# Mutational analysis of an antibody Fv against a hemerythrin family protein

The target is a hemerythrin family protein from Nitrospirota.

Target sequence: MAFMIWNNNFKVNIKEIDLQHKKLFDMVNDMHDAMKTGTADEILKPILENMLLYCNTHFATEEKYMILYNYPDFIAHKWAHDNLTTKTKQLYEKLKSGETVLSFDLMNFLKDWLNNHILNVDKKMGSFINSKISFL

Starting design, numbered sequentially along each chain: VH: QVQLQESGGGLVQPRGSLKLSCAASGFTFSYREMNWVRQAPGKGLEWVARIRTKLKNYATYYADSVRDRFTISRDDSQSMLYLQMNNLKTEDTGIYYCVRSQEIGGFDYWGQGTTLTVSS VL: DIQLTQSPSSLAVSAGEKVTMNCKSSQNLFDDYYDGNVLAWYRQKPGQSPKLLIYWADIRYSGVPDRFTGSGSGTDFTLTISSVQAEDLAVYYCKQDYSGFTFGGGTKLEIK

The two are predicted to dock like this:
Amino acid sequence: MAFMIWNNNFKVNIKEIDLQHKKLFDMVNDMHDAMKTGTADEILKPILENMLLYCNTHFATEEKYMILYNYPDFIAHKWAHDNLTTKTKQLYEKLKSGETVLSFDLMNFLKDWLNNHILNVDKKMGSFINSKISFL
Amino acid sequence: QVQLQESGGGLVQPRGSLKLSCAASGFTFSYREMNWVRQAPGKGLEWVARIRTKLKNYATYYADSVRDRFTISRDDSQSMLYLQMNNLKTEDTGIYYCVRSQEIGGFDYWGQGTTLTVSS
Amino acid sequence: DIQLTQSPSSLAVSAGEKVTMNCKSSQNLFDDYYDGNVLAWYRQKPGQSPKLLIYWADIRYSGVPDRFTGSGSGTDFTLTISSVQAEDLAVYYCKQDYSGFTFGGGTKLEIK
Repeated sequence: MAFMIWNNNFKVNIKEIDLQHKKLFDMVNDMHDAMKTGTADEILKPILENMLLYCNTHFATEEKYMILYNYPDFIAHKWAHDNLTTKTKQLYEKLKSGETVLSFDLMNFLKDWLNNHILNVDKKMGSFINSKISFL
Repeated sequence: QVQLQESGGGLVQPRGSLKLSCAASGFTFSYREMNWVRQAPGKGLEWVARIRTKLKNYATYYADSVRDRFTISRDDSQSMLYLQMNNLKTEDTGIYYCVRSQEIGGFDYWGQGTTLTVSS
Repeated sequence: DIQLTQSPSSLAVSAGEKVTMNCKSSQNLFDDYYDGNVLAWYRQKPGQSPKLLIYWADIRYSGVPDRFTGSGSGTDFTLTISSVQAEDLAVYYCKQDYSGFTFGGGTKLEIK
């Protein structure tokens, strides 16, 4: 069974965002599967970096939609994005230097963060934006 | 700035061989799936080959028209994509584009192309 | 295996006019997991490389003007240019990514 399992409760109902969320699920699952099979850390670290870079691409897409539709909670939502970006950048630098090692605790943190962010933060944004599209 | 620069095209006789190169810059080459697409003179586009990333074991895929004659490869340390073409035929004549895939699909960057002419 | 048929093969319009061109697939392009149709549109201006316009049938690629709209589902897809400009003189190709990669034959757009 996959580490992250997509279901319709995760739909934000903005097509570009839903596609990117599914891609993020796939990337997390690929990383987790590689860790389970004992893939060497020098191979896993670039894979983690690519996943974190895609998170930033995805956050930029969400922020684009929030700006386009004048989403009132933009600052708070962006703060959540920036906070994760800062934490994961710091963690990645520690992994690169050898100060810490890859762990399943990291994967559980990313899974829990992504699940909670989509279900509690992104869906609120999606509801607002879709209400604006309805009146047009 | 993303750039893809093809080289190595030229005039070759039928059943000859040629190797195309593509130098990539402005993005992390090793994280992207890469393709070759060709266009015969005055004709449409034809996908030729695809190579995946290291996570996907550099898996390769080919159009039926080139299978067993062409080999796509990559060198992630030098950010280079290659197409080795063997047993060339006149119908292989055209412009060959180095092409990057977007993570969620679509060919989002294309080089300017290099021209292969197969003529006796 | 999947064939894409584009129509018309060519057309000529005046600047400012609306243009519609079609792409028909021999198979359904809907992906159940991603909940969308895996079809893209490319523009190739004379003497230039193709450029991505639309992916997933209706998502505009970054920097593509609002006048370009993709639509359709299943086997029938449409690219619409709401007000054609002189720079839109090009050949337009659809491409499916559902199973392998197949391009349509192209629609040539000329500006009168």

All structures and binding outcomes described here are computed predictions rather than measurements.

## 1. Light Y55→D

In terms of predicted binding, light Y55→D is neither a gain nor a loss relative to the starting design, which is retained. The framework tyrosine forms a hydrogen bond with target E16, whereas the shorter, acidic aspartate makes no stable contact with the target. This hydrogen bond therefore seems dispensable.

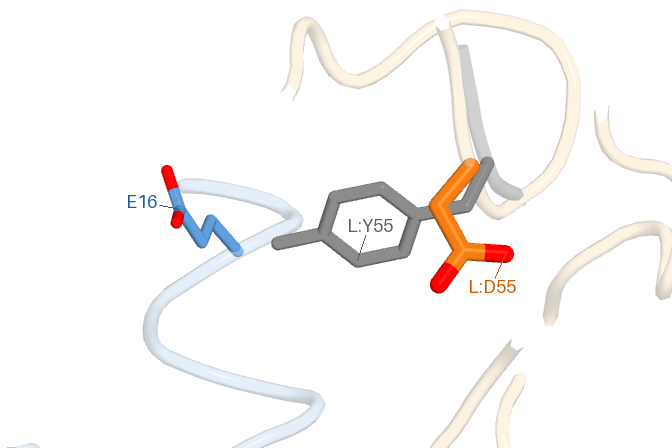
Light Y55→D beside target E16, with the old side chain in gray, the new one in orange and the target in blue. Throughout, dashed lines are the polar contacts of just the one model drawn; the discussion ignores those that don't recur across predictions.

## 2. Heavy L55→N

No effect on affinity is expected from heavy L55→N, and it is not adopted. In CDR-H2, the leucine lies against target D30 and I47. Asparagine, similar in size but polar, keeps only the contact with I47, and neighboring heavy K54 loses touch with target I43. The design apparently tolerates looser packing here.

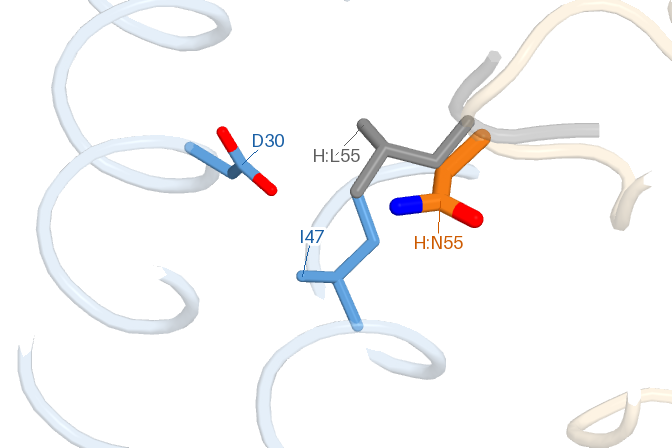
Heavy L55→N with target D30 and I47.

## 3. Heavy Y31→M

Heavy Y31→M appears inconsequential for modelled binding, so the tyrosine stays. This CDR-H1 residue rests against target P46, N50 and L53, and forms hydrogen bonds with E49 and the backbone of P46. Methionine gives up the hydrogen bonds and the L53 contact, but still covers P46 and N50 and also reaches I47. Its flexible, nonpolar side chain may fit this helical surface well enough to compensate.

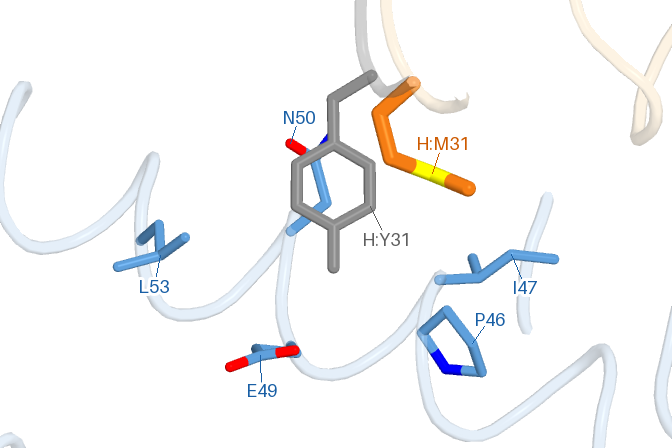
Heavy Y31→M with target P46, I47, E49, N50 and L53.

## 4. Heavy G105→E

Heavy G105→E is predicted to improve binding over the starting design, and this mutant becomes the best design so far. Neither the glycine nor the glutamate makes a lasting contact with the target from this CDR-H3 position. Elsewhere, heavy E103 comes to lie against target K23, while heavy L55 loses its contact with target D30.

The benefit is thus probably indirect. Replacing glycine restricts the backbone and may favor a loop shape that brings heavy E103 toward the lysine, although the contacts do not establish this.

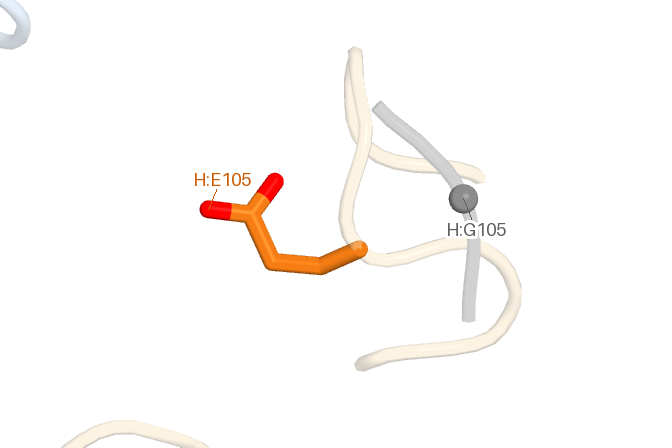
Heavy G105→E, with no target residue close enough to be drawn.

## 5. Light Y34→V

The expected effect of light Y34→V on affinity is strongly detrimental, and the mutation is rejected. The CDR-L1 tyrosine lies across target L19 and K22, with a backbone hydrogen bond to K22 and a further hydrogen bond to D26. With valine, the complex can no longer be modelled reliably. A short, branched side chain presumably cannot replace the broad ring over the leucine and the aliphatic stem of the lysine.

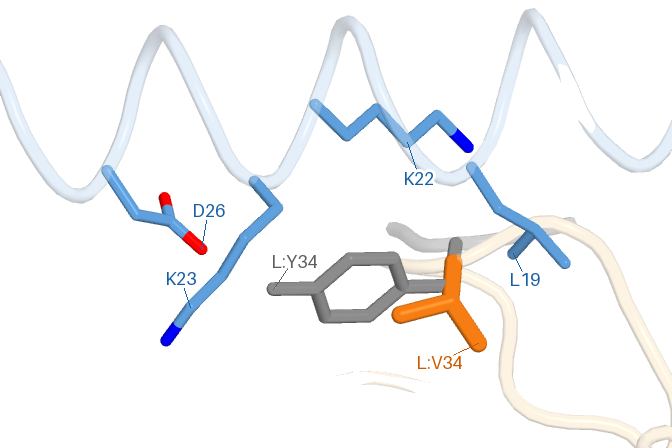
Light Y34→V with target L19, K22, K23 and D26.

## 6. Heavy Q102→K

Heavy Q102→K appears beneficial to predicted binding and is carried forward alongside heavy G105→E in the best design so far. Neither glutamine nor lysine engages the target steadily from this site in CDR-H3. Relative to the previous best, heavy Y31 regains its hydrogen bond to the backbone of target P46 and heavy L55 returns to target D30, while light Y33 loses a contact with target D26.

A positive charge near heavy E103 and E105 might help to organize the loop, but the contacts offer no direct explanation for the gain.

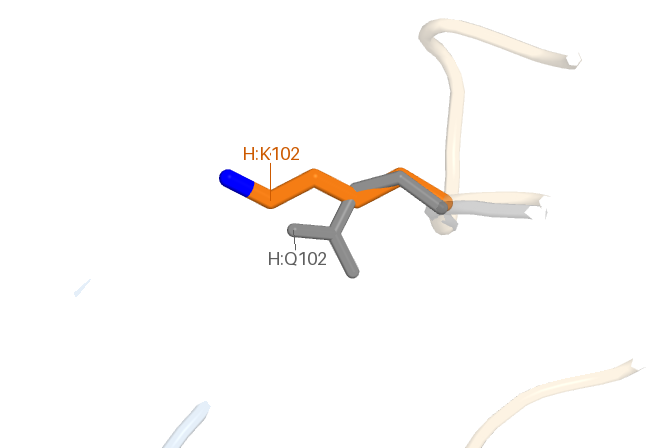
Heavy Q102→K, with no target residue near enough to be shown.

## 7. Heavy R32→K

For computed binding, heavy R32→K is neither an advance nor a setback relative to the best design so far, and arginine is kept. Neither residue contacts the target consistently from this CDR-H1 position. Since the exchange also preserves the positive charge, it probably leaves little for the interface to respond to.

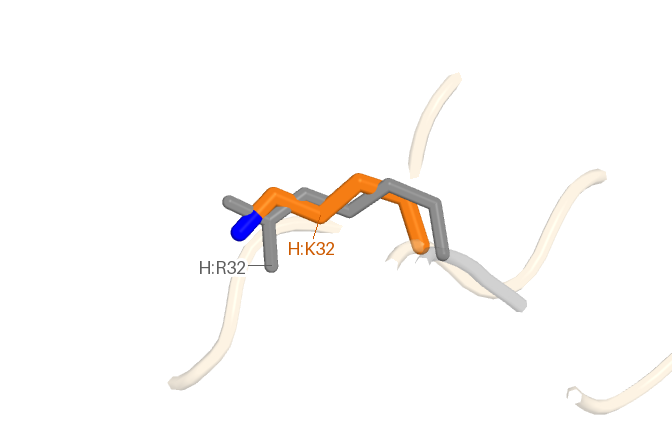
Heavy R32→K, with no target residue within drawing distance.

## 8. Heavy L55→M

Affinity is expected to be unchanged by heavy L55→M, which is not taken forward. Methionine touches target D30 and I47 just as leucine does. Together with the asparagine mutant, this suggests that the CDR-H2 site accepts medium-sized, uncharged side chains without much preference among them.

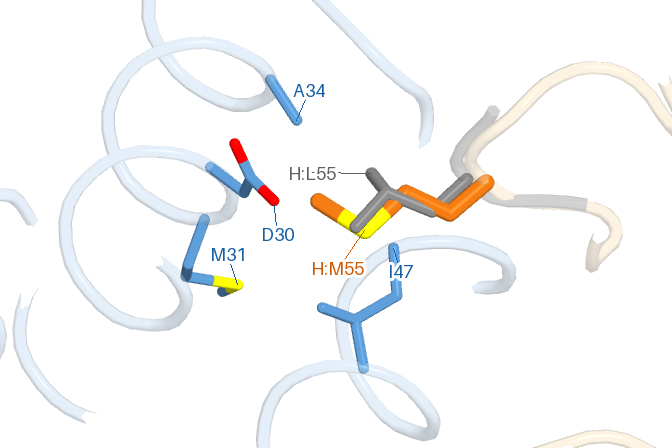
Heavy L55→M with target D30, M31, A34 and I47.

## 9. Light Y55→R

Light Y55→R appears highly detrimental to modelled binding and is discarded. Arginine replaces the tyrosine's hydrogen bond to target E16 with a salt bridge, which in isolation looks favorable. Elsewhere, heavy R32 gains a hydrogen bond to target N50 and light Y33 touches target D26, but heavy L55 separates from target D30 and heavy E103 from target Y54.

These contacts do not readily account for so large a loss. Because aspartate is tolerated, the problem is more likely the introduction of a long, positive side chain than the removal of the tyrosine.

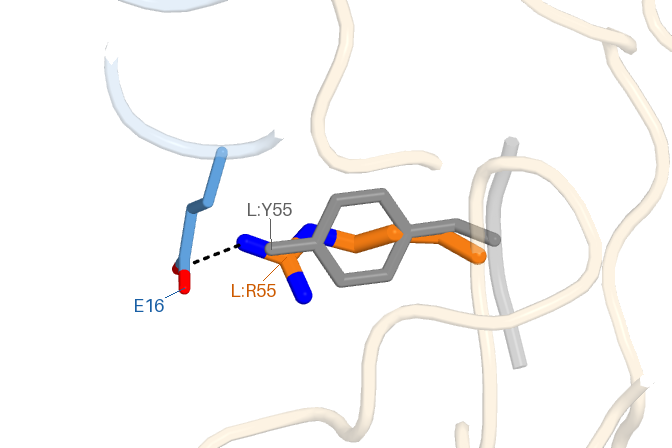
Light Y55→R with target E16.

## 10. Light Y34→I

In terms of predicted binding, light Y34→I is a large step backward from the best design so far, which stands. The tyrosine's contacts with target L19, K22 and D26 give way to a model with no dependable binding arrangement. Isoleucine is larger than valine and strongly hydrophobic, so greasiness alone seems insufficient here. Both residues branch at the β-carbon and lack a flat ring.

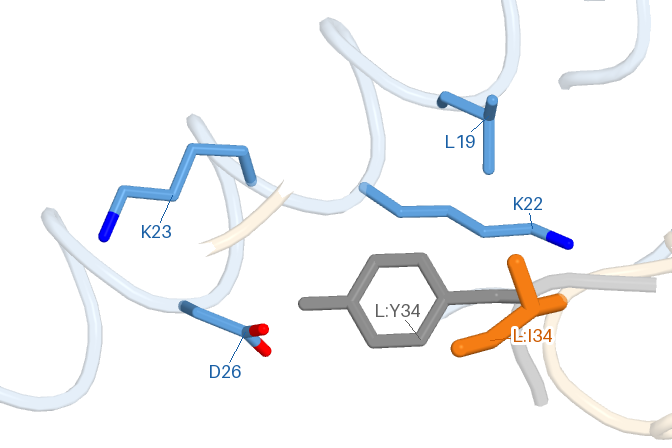
Light Y34→I with target L19, K22, K23 and D26.

## 11. Light Y34→F

Light Y34→F has no expected effect on affinity, and tyrosine is retained. Phenylalanine preserves the packing against target L19 and K22 and the backbone hydrogen bond to K22, losing only the hydrogen bond to D26. Set beside the valine and isoleucine mutants, this implies that the aromatic ring matters and the hydroxyl contributes little.

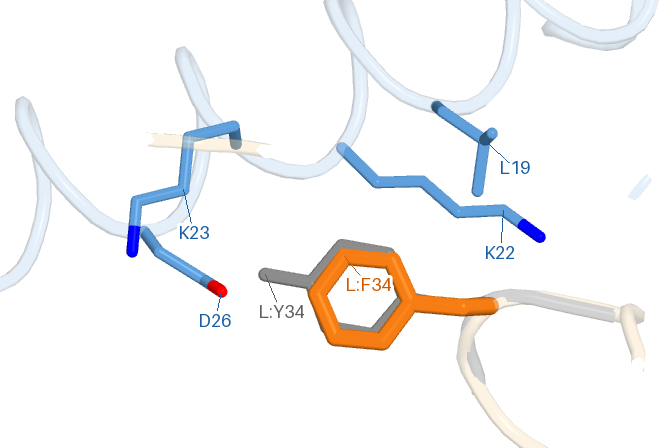
Light Y34→F with target L19, K22, K23 and D26.

## 12. Light W56→D

Light W56→D appears severely damaging to predicted binding and is rejected. The CDR-L2 tryptophan covers target L19 and makes a backbone hydrogen bond with K15. The aspartate mutant cannot be placed on the target with confidence. A small, charged group is probably a poor partner for L19, the same nonpolar residue that light Y34 helps to bury.

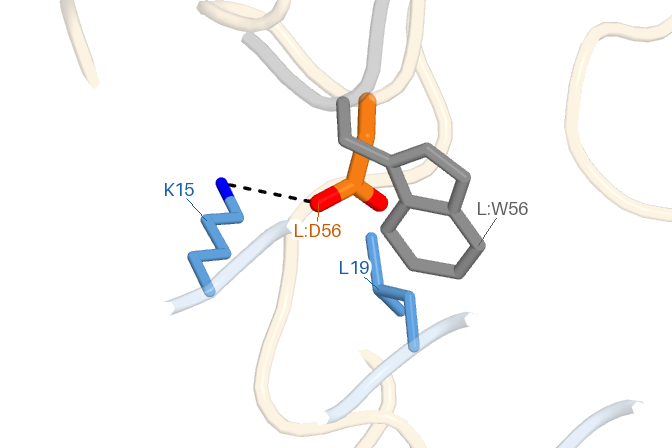
Light W56→D with target K15 and L19.

## 13. Light D35→S

As far as computed binding is concerned, light D35→S brings neither gain nor loss, leaving the best design so far unchanged. The CDR-L1 aspartate forms a salt bridge with K11 in a target loop, whereas serine forms a hydrogen bond with target K22. The new interaction may offset the old, or the salt bridge may contribute little in the first place.

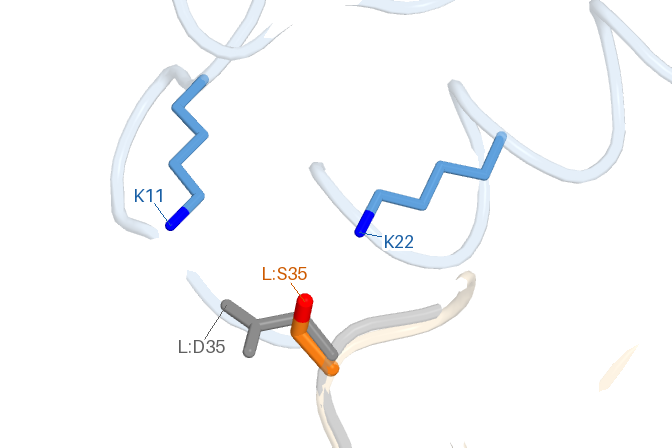
Light D35→S with target K11 and K22.

## 14. Heavy I104→E

The expected effect of heavy I104→E on affinity is a large loss, so isoleucine is kept. In the best design so far, this CDR-H3 residue sits against target L19 and Q20, but glutamate finds no stable partner. Heavy E103 gains a salt bridge to target K23 while leaving target Y54, and heavy L55 leaves target D30. New contacts also form between heavy Y31 and target E49, and between light Y33 and target D26.

The added interactions apparently cannot make up for the loss of nonpolar cover over L19. Placing another acid between heavy E103 and E105 may also strain the loop.

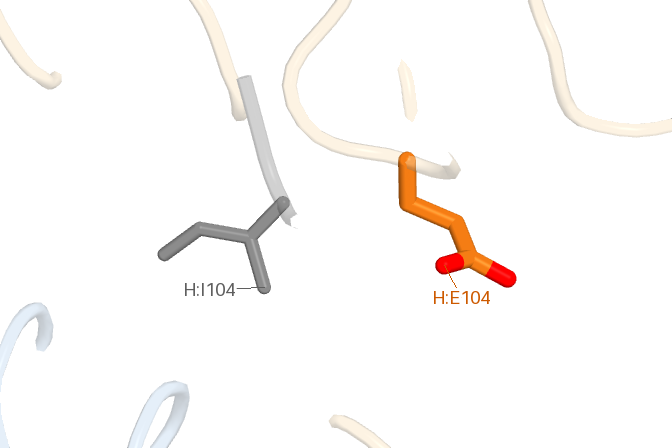
Heavy I104→E, with the old binder laid onto the new pose and no target residue close enough to be drawn.

## 15. Light I59→Y

Light I59→Y appears very harmful to modelled binding and is not adopted. The CDR-L2 isoleucine fits against target K15 and E16, whereas tyrosine yields no trustworthy model of the complex. The longer, rigid side chain may be too bulky for this site, although crowding remains an inference without a reliable structure.

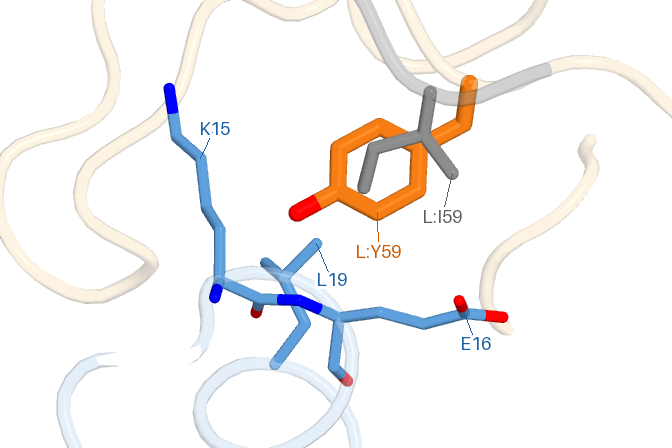
Light I59→Y with target K15, E16 and L19.

## 16. Heavy Y31→D

In terms of predicted binding, heavy Y31→D is a step backward from the best design so far, and it is discarded. Aspartate keeps the contact with target N50 but loses the packing against P46 and the hydrogen bonds to E49 and the P46 backbone. Methionine also lacks those hydrogen bonds yet is tolerated. The likelier causes are therefore the uncovering of P46 and the placement of a negative charge near E49.

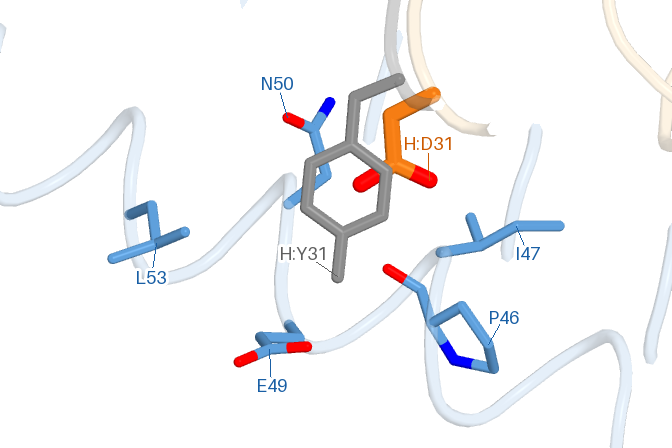
Heavy Y31→D with target P46, I47, E49, N50 and L53.

## The final design and the preferences of the target

The best design overall carries heavy Q102→K/G105→E. It is predicted to bind better than the starting design, and its interface is modelled with confidence.

Final design: VH: QVQLQESGGGLVQPRGSLKLSCAASGFTFSYREMNWVRQAPGKGLEWVARIRTKLKNYATYYADSVRDRFTISRDDSQSMLYLQMNNLKTEDTGIYYCVRSKEIEGFDYWGQGTTLTVSS VL: DIQLTQSPSSLAVSAGEKVTMNCKSSQNLFDDYYDGNVLAWYRQKPGQSPKLLIYWADIRYSGVPDRFTGSGSGTDFTLTISSVQAEDLAVYYCKQDYSGFTFGGGTKLEIK

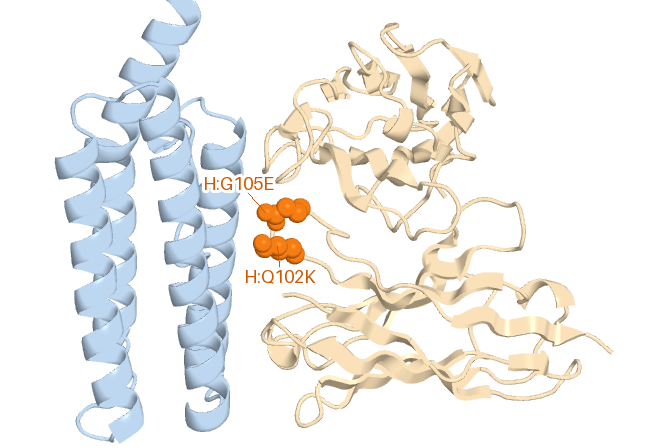
The whole final complex, with the target in pale blue, the binder in pale orange and the side chains that differ from the start as orange spheres.

The predictions favor close, largely nonpolar packing around target L19 and the nearby K15, E16, Q20 and K22. Light 34 needs an aromatic ring, either tyrosine or phenylalanine. Light W56, light I59 and heavy I104 are best preserved as a large aromatic and two branched aliphatic residues, although each is tested against only one alternative. At heavy 31, the models prefer a side chain that covers target P46, as tyrosine and methionine do. Improvement comes from lysine at heavy 102 and glutamate at heavy 105, CDR-H3 positions with no steady target contact.

Individual polar interactions seem more negotiable, including those from light Y55 to target E16, light Y34 to target D26 and light D35 to target K11. Heavy 55 also accepts several side chains. The predictions argue against acidic residues at light 56, heavy 104 and heavy 31, against valine or isoleucine at light 34, and against tyrosine at light 59. They also disfavor arginine at light 55, despite the salt bridge it forms.